Researcher: The target is a GIY-YIG nuclease family protein from Aeromonas, possibly just one domain of it: MCRSNATVVKVHILNNITEAQVKQAKFFVYGYLFDKEKFYVGMTNDLVTRYDEHYRGAYNSSDRGCNCNVKSAFKANVPKVYLIGVAETKKECQNLEAQAISFYSKGNLNHRQETHKITDKKYSFNRSEHMSIEFTAKKNKDKSQMNQYKAKDREKLLCKIVGTPQRKRVQCIEGKHKGLFVSCSKKEREIHEIGAKVYIRATINSAGNQLVAPVADKFIPVE

The starting design is a 63-residue minibinder: MLKKLLLQNEKGNFFNVYIYEDDGKKFLYIELAEDPSKFTHKEDVDSIDEAEEIAKEEIELQN

Co-folded model of the target and the binder:
């Protein structure tokens, strides 16, 4: 069975959050109510994707992305989902989450009190829901928005095909980028033998740890 | 869009993973969720299942 991230999640809105605030928000503090008695608080930048991550973690023992207590609760039943608060920044959201944990958390699903330094801003919470909204996964990008971040100048770099027959990789073998791996076409990698040398036009990423070549580009033969 | 995932590596970093079709070909695109300008990965793939396995491997290679 193919897993889908197109899931629709009904979210019950707390604390007088308006639809406009939801649409403008970059970060969310959410709650899961399990079996009318246990309440977990978390934060995310994508409610549906985070819900799916928790759900998948409950049924995939090798998934390292989920809290063990929440994982067990998801196995027992599907929670009622709440939106507790919204925020513009990760820092603001962390402060909101810490205060929300203090107010809502029940049943030891949040093992620890939040240890982040709390700002002066205080949030008011209640348990009265005033509406619900159906969320779908964010339409995060179309094809044109999945461009890799790189400097505009690409250099012609001498590289070598390395790795295994099952997963060939490309590594720059000389110059100032020696040792760095290249994000590049799988099909182009597969037509060359391990140990083969090629030229690739690539640029360094902003972190300085990876080279990037367009998937559409062919490798240039070494003469 | 064929599939979107949010994956986490051993170091606790989150990655947005997009598996999509363009002109009859399938592609995998991965970005660091916190700041896409610091990491992206893009390659052609043969199937959705292959793309998911590649993504799980690729995110673990990040420091």
């Amino acid at each position: 069975m193919c897993r889908s991230n197109a899931t629709v999640v009904k979210v019950h809105i707390l604390n007088n959050i308006t639809e406009a605030q939801v649409k403008q928000a970059k970060f969310f503090v959410y709650g899961y109510l399990f079996d009318k008695e246990k309440f977990y608080v978390g934060m995310t930048n994508d409610l549906v994707t985070r819900y799916d991550e928790h759900y998948r973690g409950a049924y995939n023992s090798s998934d390292r992305g989920c809290n063990c207590n929440v994982k067990s609760a998801f196995k027992a039943n599907v929670p009622k989902v709440y939106l507790i608060g919204v925020a513009e920044t990760k820092k603001e959201c962390q402060n909101l989450e810490a205060q929300a944990i203090s107010f809502y958390s029940k049943g030891n699903l949040n093992h620890r009190q939040e240890t982040h330094k709390i700002t002066d801003k205080k949030y008011s919470f209640n348990r009265s829901e005033h509406m619900s909204i159906e969320f779908t996964a964010k339409k995060n990008k179309d094809k044109s928005q999945m461009n890799q971040y790189k400097a505009k100048d690409r250099e012609k770099l001498l590289c070598k095909i390395v790795g295994t027959p099952q997963r060939k990789r490309v590594q720059c073998i000389e110059g100032k980028h020696k040792g760095l791996f290249v994000s590049c076409s799988k099909k182009e990698r597969e037509i060359h033998e391990i140990g083969a040398k090629v030229y690739i036009r690539a640029t360094i990423n902003s972190a300085g740890n990876q080279l990037v070549a367009p998937v559409a580009d062919k490798f240039i033969p070494v003469e | 869009m064929l599939k979107k995932l949010l994956l986490q590596n051993e170091k606790g970093n989150f990655f947005n993973v997009y598996i999509y079709e363009d002109d009859g070909k399938k592609f995998l695109y991965i970005e660091l969720a916190e700041d896409p300008s610091k990491f992206t990965h893009k390659e052609d793939v043969d199937s959705i299942d292959e793309a998911e396995e590649i993504a799980k491997e690729e995110i673990e290679l990040q420091n």

Where does it sit?

Modeller: Its fourth strand runs past target Q148, S183 and Q210, and acidic side chains on that strand and the helix face target R167, K186 and R189. Aromatic residues on its second and third strands lie against target K141, K143, M146 and V215. All structures and binding outcomes here are computed predictions, not measurements. Each mutant is compared with the parent sequence, meaning the best binder so far.

Researcher: Might the L6F mutant be expected to bind the target more poorly?

Modeller: No; predicted binding is similar. L6, on the binder's first strand, rests against target T49. Phenylalanine also reaches target T44 and N45, and its backbone hydrogen-bonds to target E53. The extra contact brings no clear benefit, so the parent sequence stays.

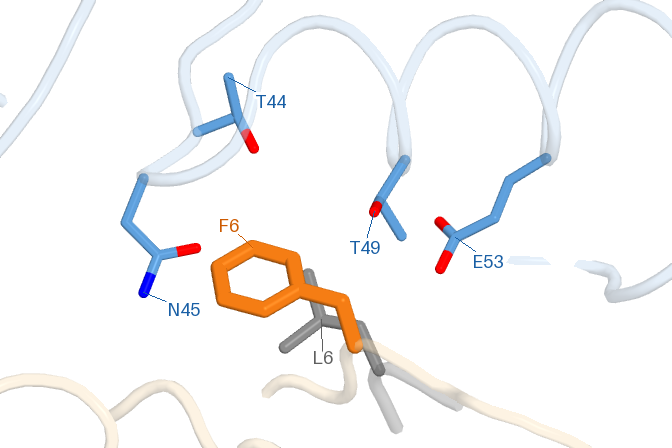
L6F beside target T44, N45, T49 and E53, with the old side chain gray, the new one orange and target residues blue. Only one of the repeated predictions is pictured each time, with dashes for its possible hydrogen bonds; the text follows the consensus of the predictions, so the two can differ.

Researcher: What would you expect from E50R?

Modeller: Expect weaker binding, likely. E50, on the binder's helix, forms a salt bridge with target K186. Arginine instead hydrogen-bonds to the backbone of target Q166, and the binder shifts, losing contacts with target S206 and Q210. A positive charge probably suits this basic patch poorly.

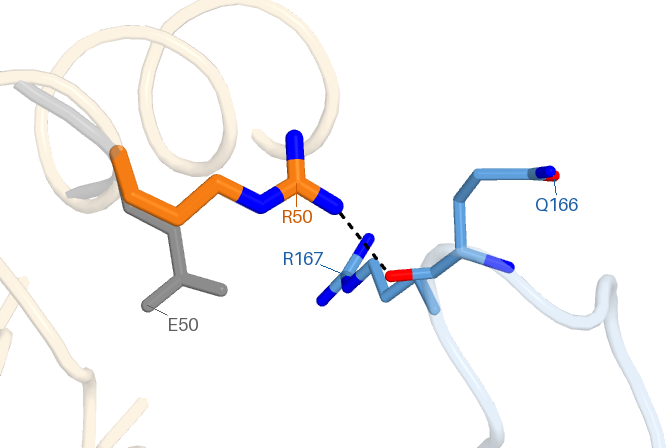
E50R near target Q166 and R167, with the old binder overlaid on the new pose.

Researcher: Does E10W/S37I favour or disfavour binding?

Modeller: It strongly disfavours predicted binding. Both are binder loop positions: E10 has no stable target contact, while the backbone of S37 hydrogen-bonds to target S206. The mutant has no reliable placement on the target. Bulky hydrophobic residues might disturb these loops, but neither mutation can be singled out.

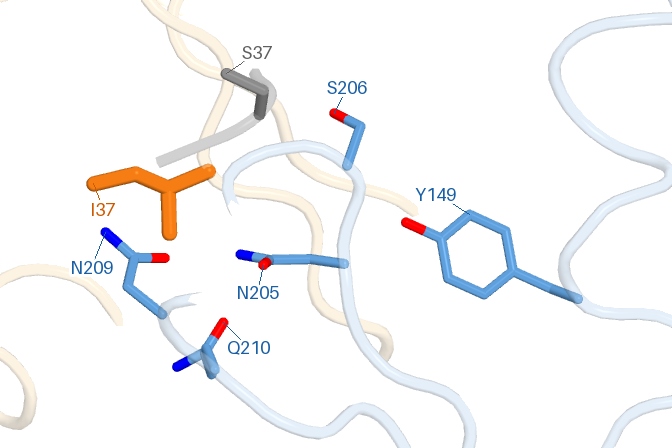
S37I near target Y149, N205, S206, N209 and Q210.

Researcher: Might E50L be expected to bind more poorly?

Modeller: Yes, much poorer binding is expected, with no dependable binding arrangement. Leucine suits a helix but cannot form the salt bridge to target K186. Together with E50R, this suggests that the glutamate's charge pairing matters, though the contacts don't explain why leucine fares worse than arginine.

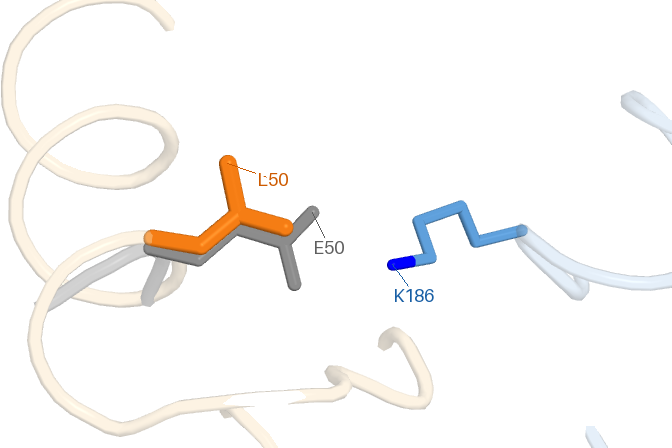
E50L and target K186, with the mutant overlaid on the parent's pose.

Researcher: What would you expect if F27Y were applied?

Modeller: Expect roughly unchanged binding. On the binder's third strand, either ring leans against target V215. The added hydroxyl finds no target partner, and the parent sequence is kept.

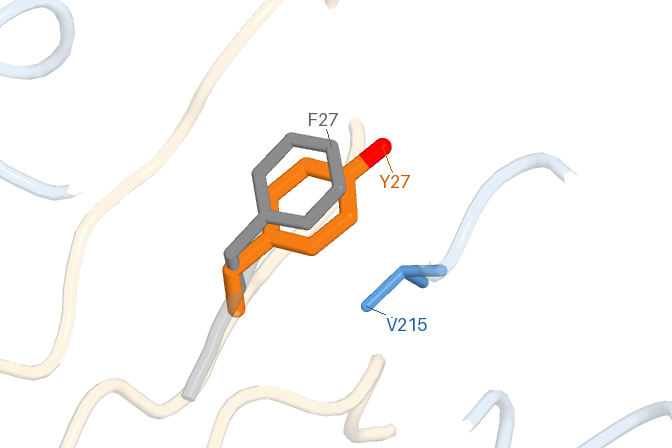
F27Y beside target V215.

Researcher: Comment on whether L6F/D44E favours or disfavours binding.

Modeller: It favours predicted binding and becomes the parent sequence. D44, on the binder's fourth strand, hydrogen-bonds to target S185 and the backbone of K186 and K187. The longer glutamate gives up S185 and K187, keeps K186 and V215, and adds a hydrogen bond from its own backbone to target R189. The binder shifts, gaining contacts at target K143 and N209 while releasing S206.

F6 makes no lasting target contact in this model. Since L6F alone changes little, D44E probably drives the gain, though it may depend on the pairing.

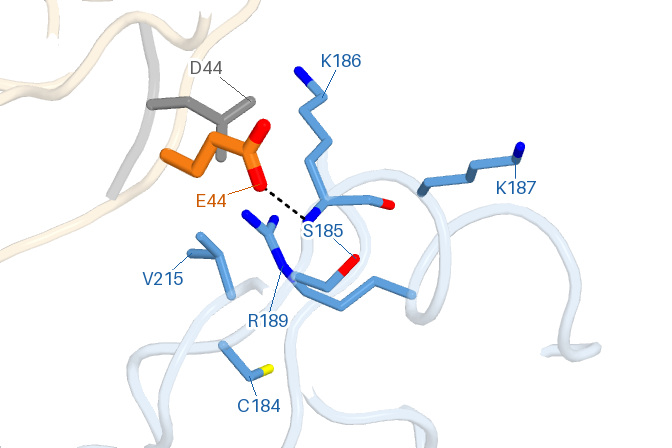
D44E among target S185, K186, K187, R189 and V215.

Researcher: Might E43M/E57D be expected to bind more poorly?

Modeller: Yes, far poorer binding is predicted. Binder E43, on the fourth strand, forms salt bridges with target R167 and R189, and E57, on the helix, also pairs with R167. Methionine removes one charge and aspartate shortens the other's reach. Either could be why the mutant finds no convincing position.

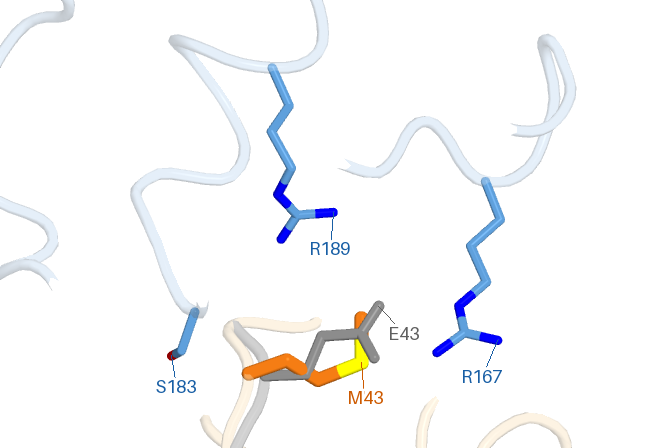
E43M near target R167, S183 and R189, with the mutant overlaid on the parent's pose.

Researcher: What would you expect from Y20M/E44W/E50F?

Modeller: Expect much weaker binding, with no trustworthy model of the complex. In the parent, binder Y20 lies against target K143 and M146, while E44 and E50 both engage target K186. The mutant removes that ring and puts bulky aromatics in place of both acids. Losing E50 could be enough, judging by E50L, but the effects aren't separable.

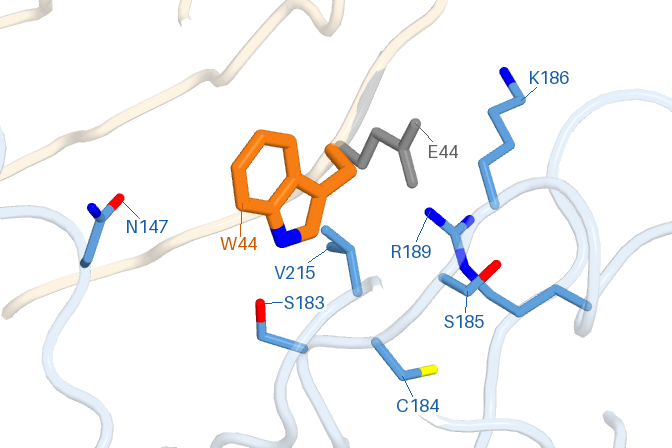
E44W near target S185, K186, R189 and V215, with the mutant overlaid on the parent's pose.

Researcher: Does E58R favour or disfavour binding?

Modeller: It heavily disfavours binding in the prediction. E58, on the binder's helix, forms salt bridges with target R167 and R169. Reversing its charge presumably turns attraction into repulsion, and no credible docked position remains.

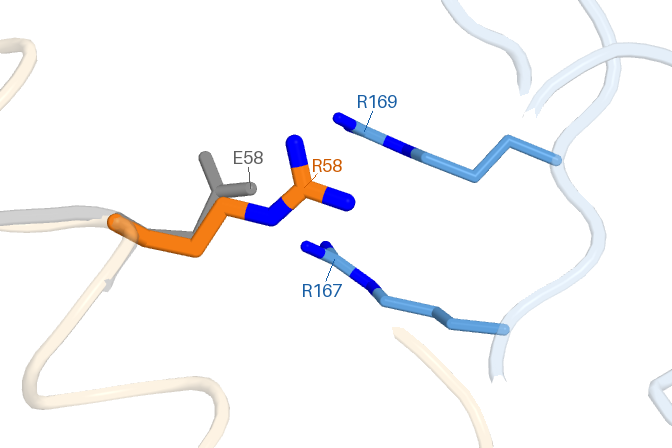
E58R facing target R167 and R169, with the mutant overlaid on the parent's pose.

Researcher: Might K25H be expected to bind more poorly?

Modeller: No; it should bind better, by prediction, and it becomes the parent sequence. On the binder's third strand, lysine and histidine both touch target V215, while binder D22 loses its salt bridge to target K143. Those contacts don't explain the gain. A compact, mostly neutral ring may simply suit this basic surface better than lysine does.

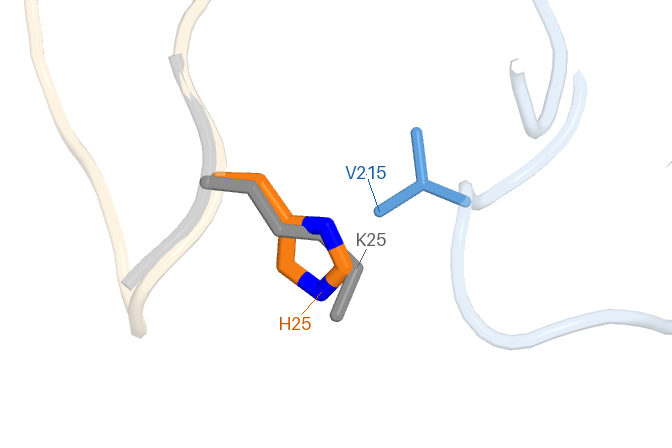
K25H beside target V215, with the old binder overlaid on the new pose.

Researcher: What would you expect if K56R were applied?

Modeller: Expect about the same binding. K56, on the binder's helix, sits near the like charge of target R64, whereas arginine forms a salt bridge with target E53. That looks more favourable but yields no clear advantage, so the parent sequence stays.

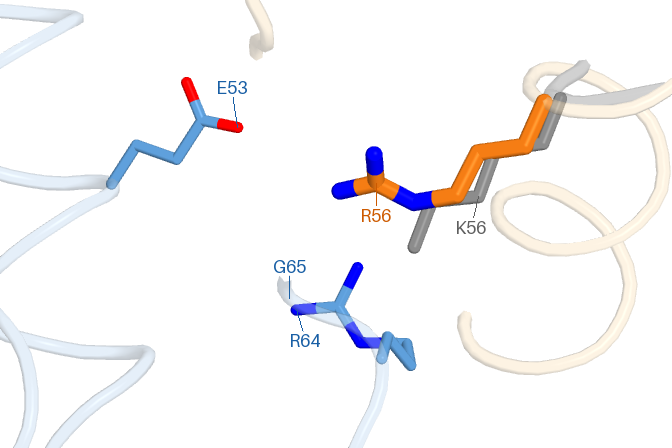
K56R near target E53, R64 and G65.

Researcher: Comment on whether F14L/E50D favours or disfavours binding.

Modeller: It disfavours predicted binding. F14, on the binder's second strand, rests on target M43, while leucine meets target F27 instead. D50 keeps the negative charge but loses the salt bridge to target K186, presumably because it is too short. Reach may therefore matter as well as charge, although F14L could share the blame.

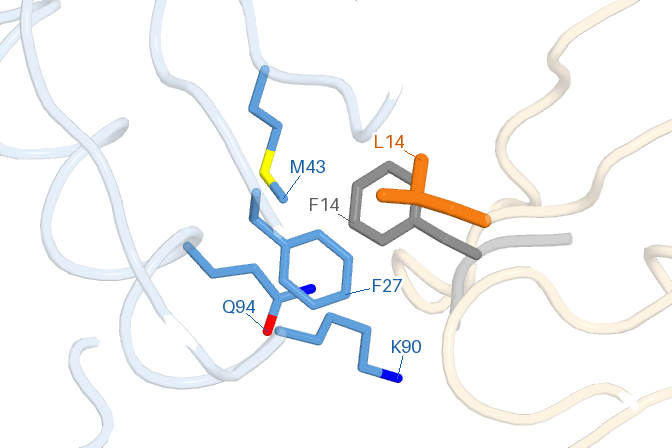
F14L among target F27, M43, K90 and Q94.

Researcher: Might Y20T/E53Q/I54V be expected to bind more poorly?

Modeller: Yes, poorer binding is expected. On the binder's second strand, threonine loses the tyrosine's packing against target K143 and M146. On its helix, position 53 has no regular target contact either way, and V54 still touches target R167 as isoleucine does. The binder shifts, and its F14 leaves target M43. The missing ring is a plausible cause, but it isn't isolated.

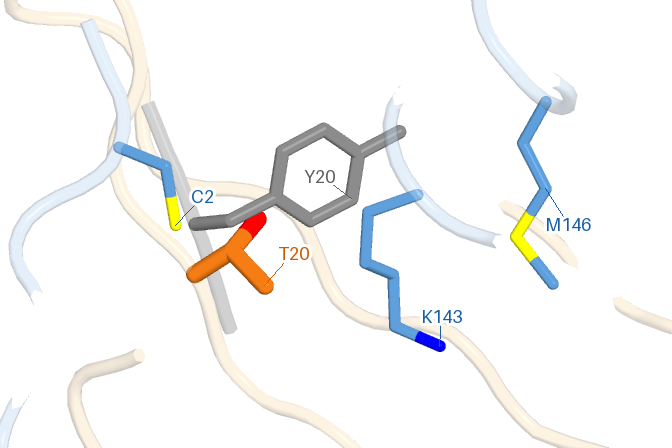
Y20T near target C2, K143 and M146.

Researcher: What would you expect from L7I/F27L/K56R?

Modeller: Expect stronger binding, probably, so this becomes the parent sequence. Binder position 7, on the first strand, has no consistent target contact before or after. L27 keeps the contact with target V215, so a ring seems unnecessary there. R56 no longer shows the lysine's close approach to target R64, but has no steady partner. K56R alone is about neutral, which points to the other mutations or the combination; the contacts don't settle it.

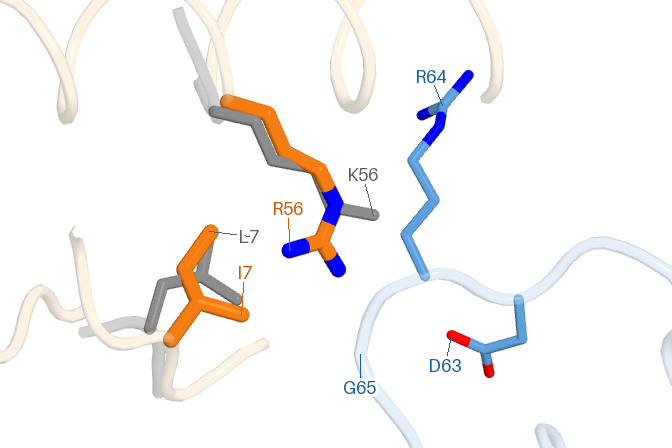
K56R and L7I, with target D63, R64 and G65.

Researcher: Does N16Y/H25T/R56Q favour or disfavour binding?

Modeller: It sharply disfavours modelled binding. Binder positions 16 and 56 lack stable target contacts with either residue. T25 only grazes target V215, where histidine sits against it, and binder L27 loses V215 too. A new hydrogen bond from binder Y29 to target Q148 evidently doesn't compensate. Uncovering the valine may be the cost, though the other mutations could contribute.

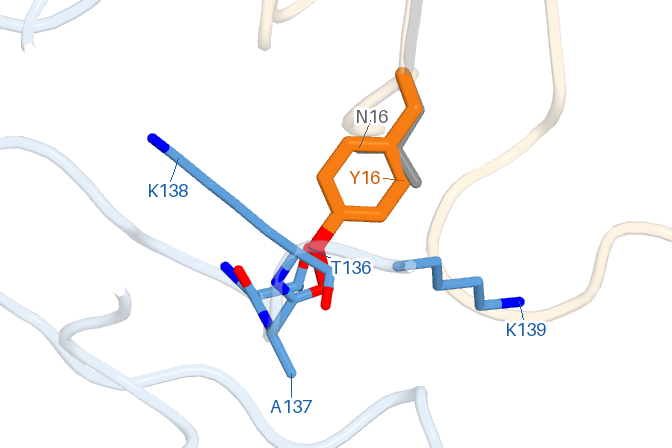
N16Y near target T136, A137, K138 and K139, with the old binder overlaid on the new pose.

Researcher: Might L5N/E44H be expected to bind more poorly?

Modeller: Yes, much poorer binding is predicted. L5, on the binder's first strand, just brushes target E53, and asparagine makes no persistent contact. H44 keeps target V215 and the backbone hydrogen bond to R189 but loses the glutamate's hydrogen bond and packing with K186. Binder Y20 and D22 also lose their hydrogen bonds to target N147. This fits a preference for glutamate at 44, although asparagine might also destabilise the strand.

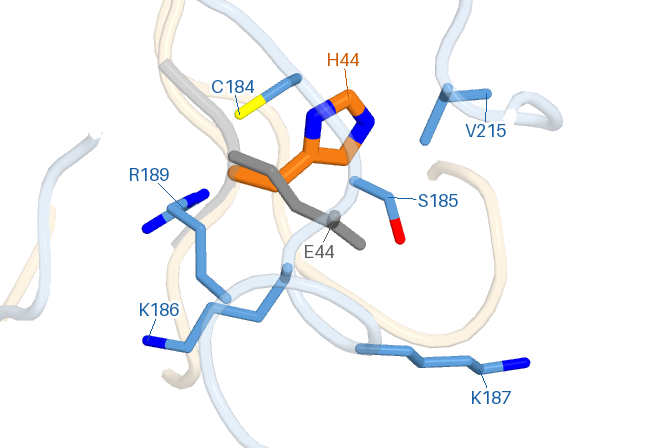
E44H among target S185, K186, K187, R189 and V215.

Researcher: What would you expect if M1K/F6I were applied?

Modeller: Expect weaker binding, likely. The binder's N-terminal methionine lies against target M146, a hydrophobic contact that lysine loses. I6 keeps the backbone hydrogen bond to target E53 but touches T49 in place of N45. The binder shifts, and its T40 loses a hydrogen bond to target Q148. Either mutation could be responsible.

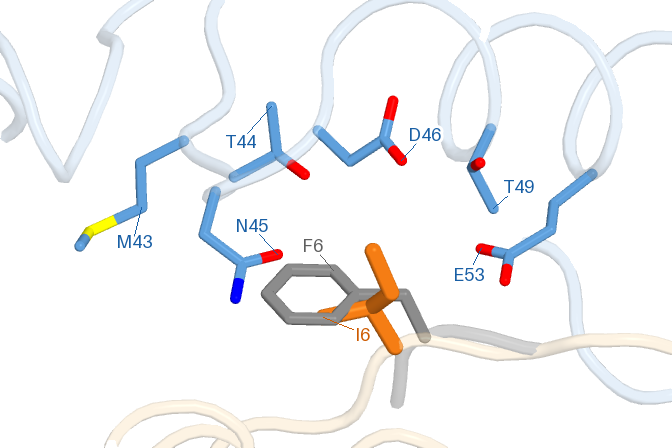
F6I near target T44, N45, T49 and E53.

Researcher: Which design comes out best overall?

Modeller: The one carrying L6F/L7I/K25H/F27L/D44E/K56R. It is predicted to bind far better than the starting design, with a confidently modelled interface.

Its sequence is: MLKKLFIQNEKGNFFNVYIYEDDGHKLLYIELAEDPSKFTHKEEVDSIDEAEEIAREEIELQN

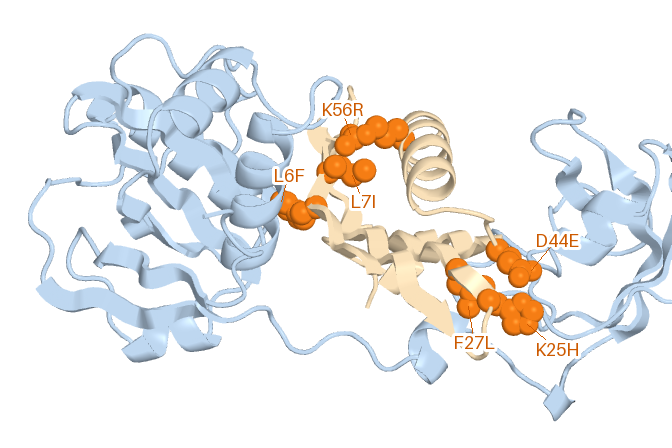
The final complex, with the target pale blue, the binder pale orange and side chains that differ from the start as orange spheres.

Researcher: What does this target want from a binder?

Modeller: The predictions favour glutamates facing its basic patch: binder E44 and E50 at target K186, E43 and E57 at R167, and E58 at R167 and R169. The evidence is clearest for E50 and E58, where single mutations weaken predicted binding. Binder F39, T40 and K42 add packing and hydrogen bonds along the same strand as E43 and E44.

The best design also keeps binder Y18, Y20 and Y29 against target M146 and the nearby lysines, with M1 touching M146 and F14 on target M43, though none is tested alone. At target V215, the predictions prefer histidine to lysine at binder position 25 and accept leucine or an aromatic at 27.

They argue against positive or hydrophobic replacements for those glutamates and, less firmly, against shortening them or shrinking the side chains at 20 and 25. An extra contact, as with L6F or K56R alone, need not improve predicted binding.